User: The target is a bacterial PilZ domain-containing protein.

Target sequence: MNTDLRRSKRDSVYLPISVSAQDGISGGQLAGPFSGRIIDISLHGACLLMTQVMRGSYHVFHTTRENDSSLLLLHIDIPPEIIDLALPARPVWLDIFRQDQIRAFKMGVEFLTSPDGEQMKRLQRIMQQYRRDSDMW

Starting minibinder: SLDERLMKRFKKLVREYFKADKEEQDKIVDELLEIVKELKEEGVQEKYVKNYEMVATGLYGMPDGVTEEEKENILAIIQ

Here is the predicted structure of the unmutated complex.
């Protein structure tokens, strides 16, 4: 029987991030920033937790998907290991859910960068170390 | 038709959302999401229902200070 099961269930990985929408051709910011958290991550994508998905008339999921040149930037800063990482992604799905008294959105994104990049590898190691430390607690 | 009545009510609720306090806004968004569900059940094409879903999910948690231009742009999504 695993003695650490209770900790792994409560220590979900929540990496605070900022999300902005960008025109992939011009590089101009279209909307944001939106506050969010990475709650699950792989080499190819992530699941984000967000409480707000539209600013003005720009919807982070729907408006971005309407234009193939539009993308999201996940702004990640985990000093000292990761400073000013901007990870381009496209939204793939959006789900509305409620837990307790909190209404939120889960949004799946697909990364547009190579999974072999140094910054991605560093991010993956950090997220893995956090999970490993949580399980030991 | 039922679809036309649902769409008309949706637009009316969006206009009321911008006049309402926060507690009433949350109730309005719940009703907007229910209308989206009803439009899907009626078989309305996904490309049209998507615009209603965009507005309903987008109004949830919307910050203060929405300008008149932004309100008109939001309403234009569901013309």
């Amino acid at each position: 029987m695993n003695t650490d099961l209770r900790r792994s269930k409560r220590d979900s990985v929540y990496l605070p991030i900022s999300v902005s929408a960008q025109d992939g051709i011009s590089g101009g910011q279209l909307a944001g920033p939106f506050s969010g958290r990475i709650i699950d991550i792989s080499l190819h994508g992530a699941c984000l937790l967000m409480t707000q998905v539209m600013r003005g008339s720009y919807h982070v999921f729907h408006t971005t998907r309407e234009n193939d040149s539009s993308l999201l930037l996940l702004h990640i800063d985990i000093p000292p290991e990761i400073i000013d990482l901007a990870l381009p992604a496209r939204p793939v799905w959006l789900d509305i859910f409620r837990q307790d008294q909190i209404r939120a959105f889960k949004m799946g994104v697909e990364f547009l960068t190579s999974p072999d990049g140094e910054q991605m590898k560093r991010l993956q190691r950090i997220m893995q170390q956090y999970r490993r430390d949580s399980d030991m607690w | 038709s039922l679809d036309e009545r649902l769409m008309k009510r949706f637009k009316k609720l969006v206009r009321e959302y911008f006049k309402a306090d926060k507690e009433e806004q949350d109730k309005i968004v719940d009703e907007l999401l229910e209308i989206v569900k009803e439009l899907k059940e009626e078989g309305v094409q996904e490309k049209y229902v998507k615009n209603y879903e965009m507005v309903a999910t987008g109004l949830y948690g919307m910050p203060d200070g929405v300008t008149e231009e932004e309100k008109e742009n939001i309403l234009a999504i569901i013309q």

Model: All structures and effects on binding here come from a prediction model, with none measured in a laboratory.

User: What do T57W, G58A and G61A do in the binder's third helix?

Model: Thr57 hydrogen-bonds to target His59 and rests against Ile96 and Phe105. Gly58 grazes target Val53, Met54 and His59, and Gly61 grazes Thr51 and Gln52. The variant is predicted to bind far worse, with no reliable placement. Enlarging these small residues probably crowds the interface.

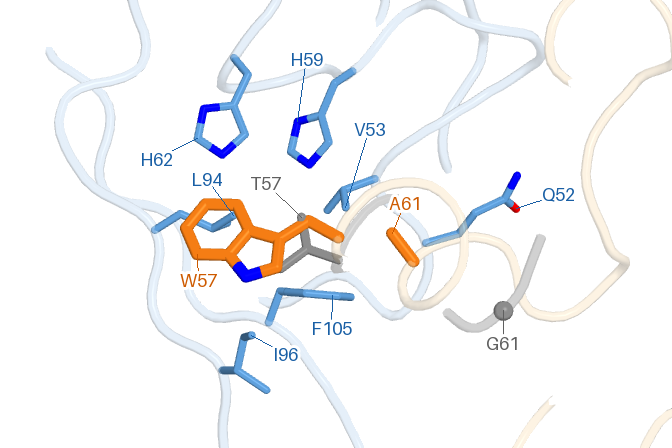
T57W and G61A are overlaid on the earlier pose near target His59, Ile96 and Phe105, with old side chains gray, new ones orange and target residues blue. The close-ups each come from a single predicted structure, whose polar contacts are dashed; the text follows the consensus of the predictions, so the two can differ.

User: And K50R with Y60F?

Model: Lys50 brushes target His62, while Tyr60 lies against target Arg103 and Phe105 and hydrogen-bonds to the Arg103 backbone. Predicted binding is essentially unchanged, so neither mutation is kept. Arg50 settles against His62, and Phe60 keeps the packing but lacks the hydroxyl for that bond. A gain and a loss may cancel.

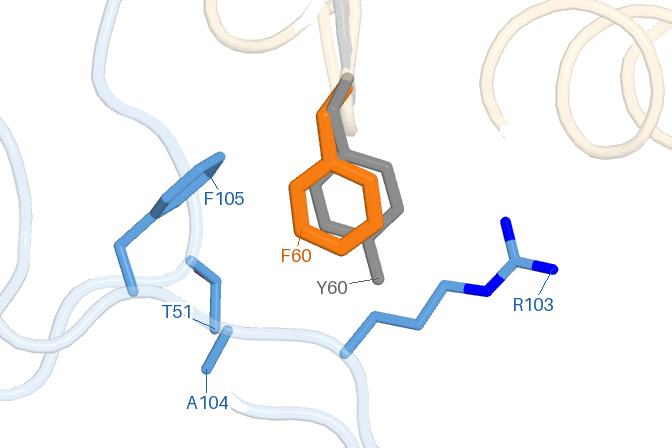
Y60F is shown with target Arg103, Ala104 and Phe105.

User: What about K50A and E53K?

Model: Both original residues only skim target His62. The pair is predicted to diminish binding. The replacements skim it too, so the contacts offer no explanation.

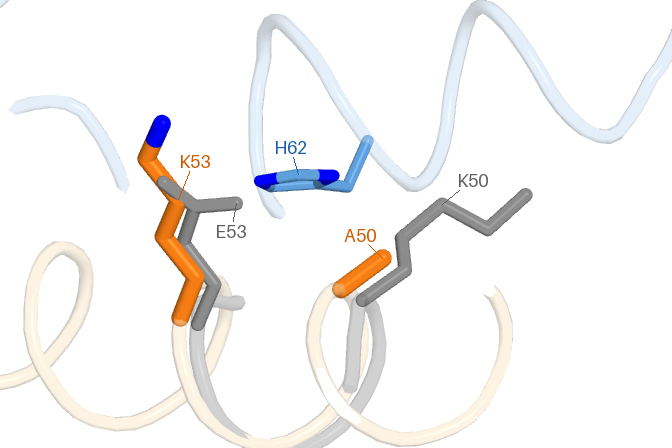
K50A and E53K appear beside target His62.

User: How do G58M and N73Y fare?

Model: Gly58 sits lightly by target Val53, Met54 and His59, and Asn73 by target Ser57. The change is computed to be unfavorable. Both new side chains reach target Met54, but binder Ile74 loses it and Tyr60 loses its hydrogen bond. The added bulk may shift the binder.

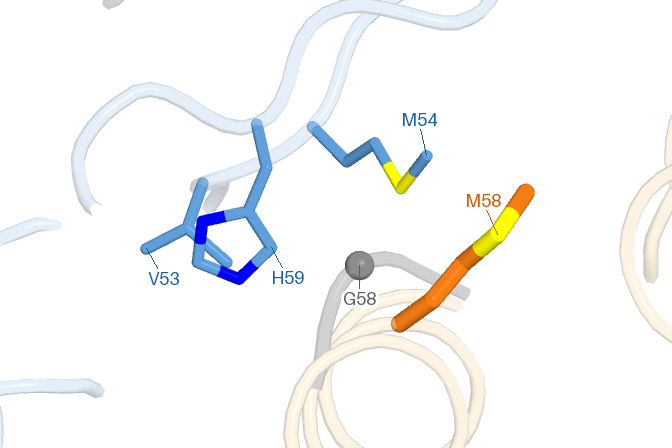
G58M is drawn with target Val53, Met54 and His59.

User: What happens with D30E and T57F?

Model: Asp30 forms a salt bridge with target Arg103, and Thr57 bonds to target His59. This version is predicted to bind much worse and has no dependable pose. Phenylalanine cannot make threonine's hydrogen bond and may be too large, though D30E could contribute.

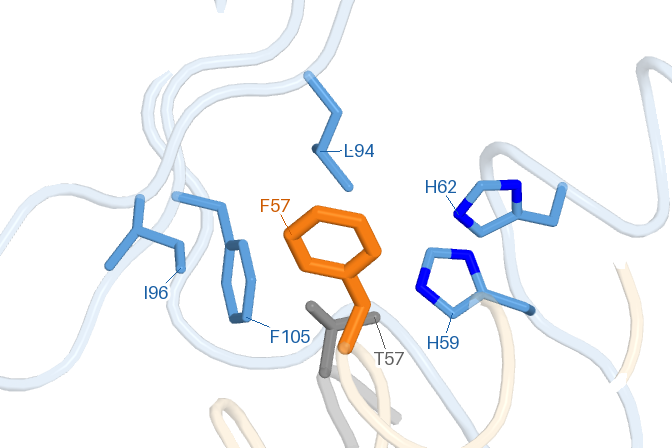
T57F appears among target His59, Ile96 and Phe105.

User: And T57R with P63H?

Model: Thr57 sits by target His59, Ile96 and Phe105, while Pro63, in a binder loop, leans on target Gln52. These mutations are predicted to diminish binding sharply, leaving the placement uncertain. A long, charged arginine probably suits that partly hydrophobic spot poorly, and replacing proline may loosen the loop.

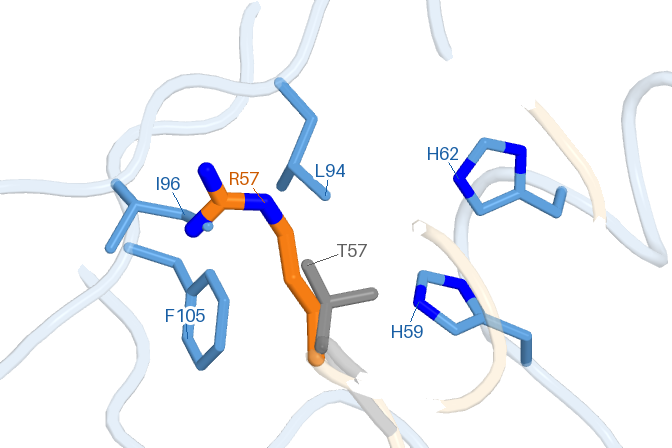
T57R is overlaid on the earlier pose near target His59, Ile96 and Phe105.

User: What if M54L accompanies T57W and G61A?

Model: Binder Met54 contacts target His59 and His62, Thr57 bonds to that His59, and Gly61 skims target Thr51 and Gln52. The combination is computed to be highly unfavorable, with no trustworthy pose. The mutations shared with round one are the likelier cause.

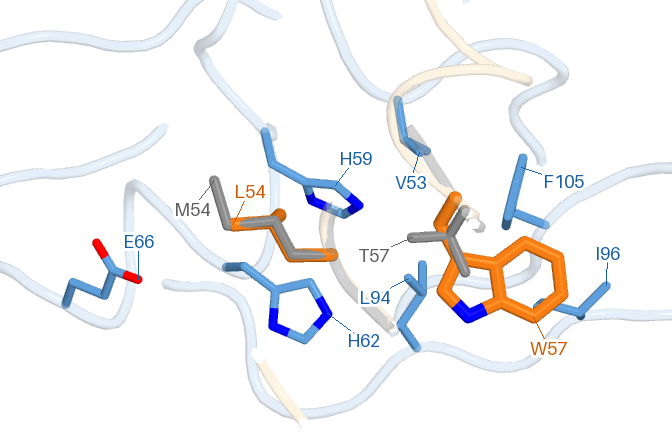
T57W and M54L are overlaid on the earlier pose near target His59, His62 and Phe105.

User: What do V44A and M62N do?

Model: Both lie in binder loops, where Val44 has no consistent target contact and Met62 rests on target Met54. The variant is predicted to bind better and becomes the working design. Asn62 only grazes target Gln52 and Arg55, while binder Asp26, Glu53 and Tyr60 pick up target Arg103, His62 and Ile96, respectively. The binder may be reseating, despite losing Tyr60's hydrogen bond, but neither mutation can be credited alone.

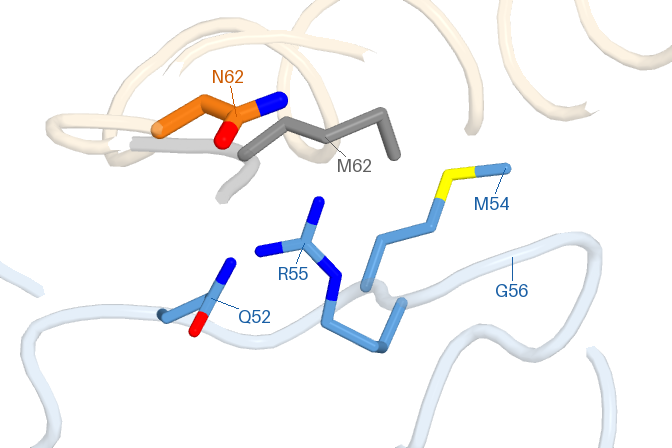
M62N is shown with target Gln52, Met54 and Arg55.

User: How about K50R with N73H?

Model: Lys50 just reaches target His62 and Glu66, and Asn73 now lies against target Ser57. The pair is predicted to boost binding greatly, and both carry forward. Arg50 presses against His62 and forms a salt bridge with Glu66, while His73 stays on Ser57. Binder Glu53 gains a hydrogen bond to target His62, and Asn62 one to the backbone of target Met54, although salt bridges to target Arg103 and Arg55 disappear. Arginine's broad, charged tip plausibly suits this target helix, but it brought no net gain in round two, so context or His73 may matter.

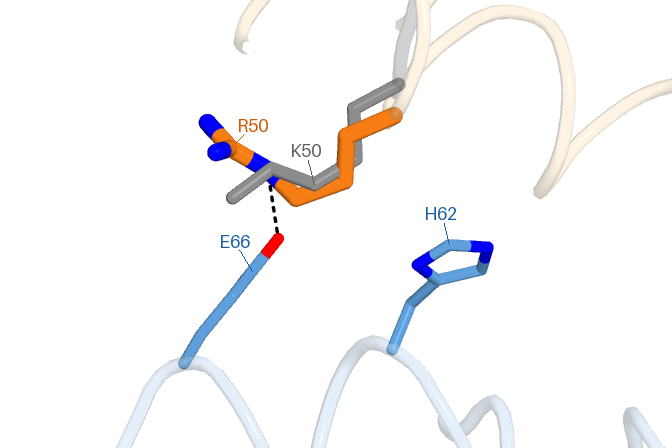
K50R appears with target His62 and Glu66.

User: And V29I, E53D and M54L?

Model: Val29 brushes target Arg103, Glu53 hydrogen-bonds to target His62, and binder Met54 contacts target His59 and His62. The set is computed to be favorable and joins the working design. All three replacements keep those contacts. The shorter, less flexible Asp53 and Leu54 may be easier to hold in place, though that is only an inference.

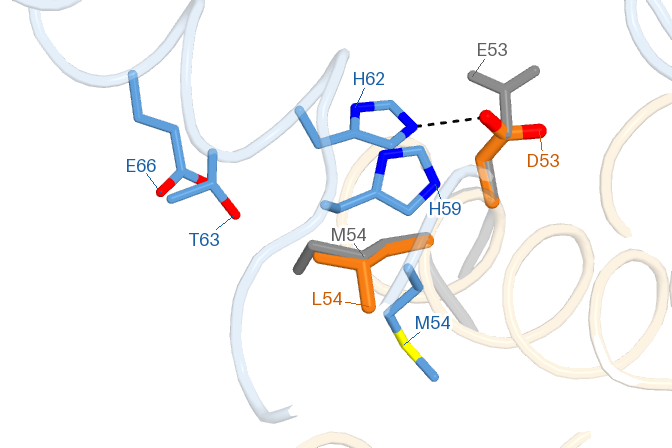
M54L and E53D are drawn with target His59, His62 and Glu66.

User: What comes of I29Y and R50H?

Model: Ile29 grazes target Arg103, and Arg50 lies against target His62 and pairs with Glu66. This variant is predicted to bind far worse and is dropped. Tyr29 skims target Arg98, and His50 hydrogen-bonds to His62 and Glu66 without a salt bridge. A mostly neutral histidine probably replaces arginine poorly, and binder Tyr60 and Asn62 also lose bonds to the target backbone.

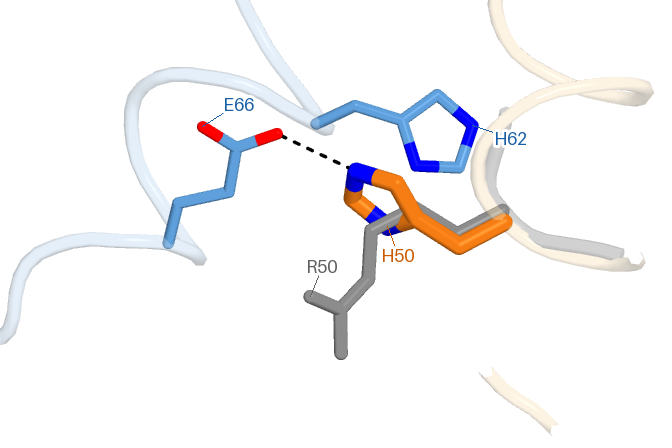
R50H is shown beside target His62 and Glu66.

User: What about D30L, L59V and Y60R?

Model: Asp30 now pairs with target Arg98, and Leu59 has no lasting target contact. Tyr60 nestles among target Ile96, Arg98, Arg103, Ala104 and Phe105, bonding to the backbone of Phe97 and Ala104. The trio is predicted to diminish binding severely, with no credible pose. Removing an acid and adding a positive charge beside target arginines likely causes repulsion.

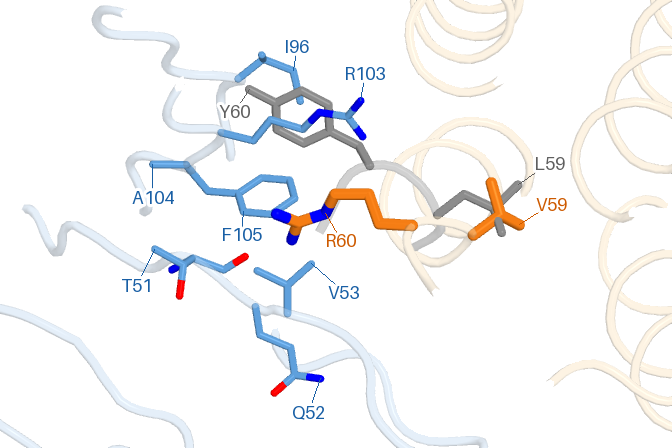
Y60R and L59V are overlaid on the earlier pose near target Ile96, Arg103 and Phe105.

User: And R50K with Y60L?

Model: Arg50 holds target His62 and Glu66, while Tyr60 lies across the target's strands and bonds to their backbone. The result is computed to be unfavorable. Lys50 retains only His62, and Leu60 touches target Ile96, Arg103 and Phe105 without hydrogen bonds. Either loss could be responsible.

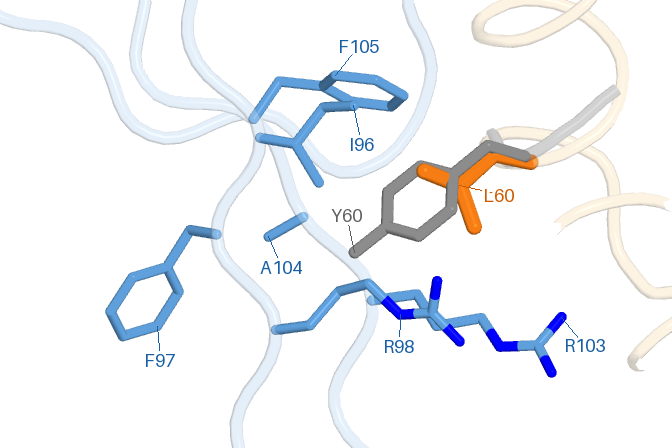
Y60L appears with target Ile96, Arg98, Arg103 and Phe105.

User: What do K22E and I29E do?

Model: Lys22 sits near the similarly charged target Arg103, which Ile29 brushes. The variant is predicted to bind worse. Glu22 makes no stable contact, while binder Glu29 and Asp30 gain salt bridges to Arg103. However, Tyr60 loses its bond to target Ala104 and Asn62 its bond to target Gln52, so the new pairing may pull the binder out of position.

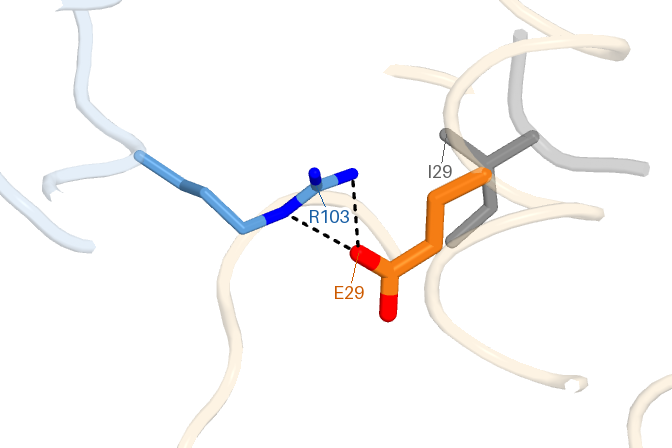
I29E is drawn beside target Arg103.

User: How about L33M with R50K?

Model: Leu33 rests on target Ile96, and Arg50 engages target His62 and Glu66. These mutations are predicted to diminish binding. Both replacements keep those contacts, including the salt bridge, and only Tyr60's packing against target Ala104 disappears. The contacts explain little here.

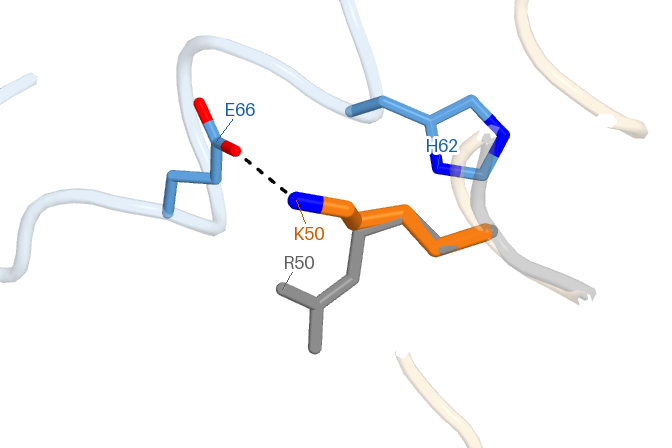
R50K is shown with target His62 and Glu66.

User: And L54M with E70D?

Model: Leu54 contacts target His59 and His62. Glu70 lies along target Arg55 and Gly56, bonding to the Gly56 backbone. The pair is computed to be unfavorable. Binder Met54 keeps the histidines and adds target Met54, but Asp70 only skims Gly56, and binder Asn62 loses its hydrogen bonds. Aspartate may be too short to secure this target loop.

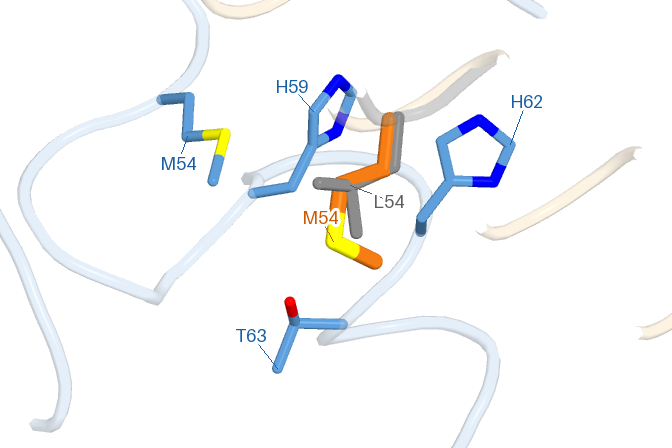
L54M appears among target Met54, His59 and His62.

User: Which design is best overall?

Model: The working design from round ten, carrying V29I, V44A, K50R, E53D, M54L, M62N and N73H. It is predicted to bind far better than the start, with a confidently modelled interface.

Final sequence: SLDERLMKRFKKLVREYFKADKEEQDKIIDELLEIVKELKEEGAQEKYVRNYDLVATGLYGNPDGVTEEEKEHILAIIQ

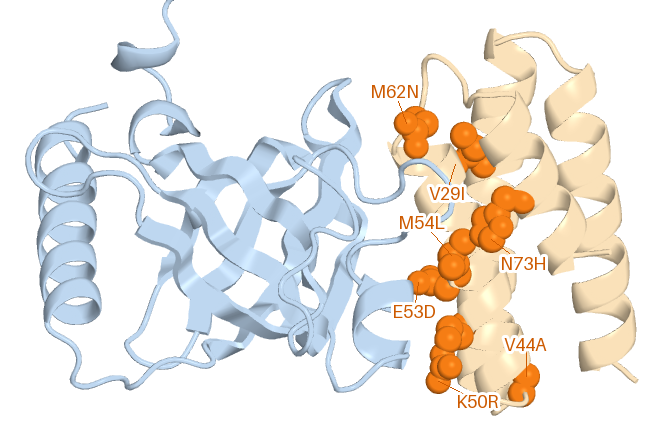
The whole final complex shows the target in pale blue, the binder in pale orange and side chains that differ from the start as orange spheres.

User: What does this target want from a binder?

Model: Mutations came in groups, so individual preferences are inferred. At the center, the predictions favor a small, polar Thr57 bonding to target His59, and an aromatic residue at 60, with tyrosine also able to bond to the target's backbone. Around target His62 and Glu66, they favor a positive Arg50, a short acidic Asp53 and a hydrophobic Leu54.

On the target's strands, binder Asp26 and Asp30 supply negative charge for Arg103 and Arg98, and Leu33 covers Ile96. Along the target loop from Gln52 to Ser57, binder Asn62 and Glu70 provide hydrogen bonds, while His73 and Ile74 provide packing.

The predictions argue against bulk at binder positions 57, 58 and 61, arginine or leucine at 60, replacing Arg50 and shortening Glu70. They also disfavor adding salt bridges at the expense of existing hydrogen bonds.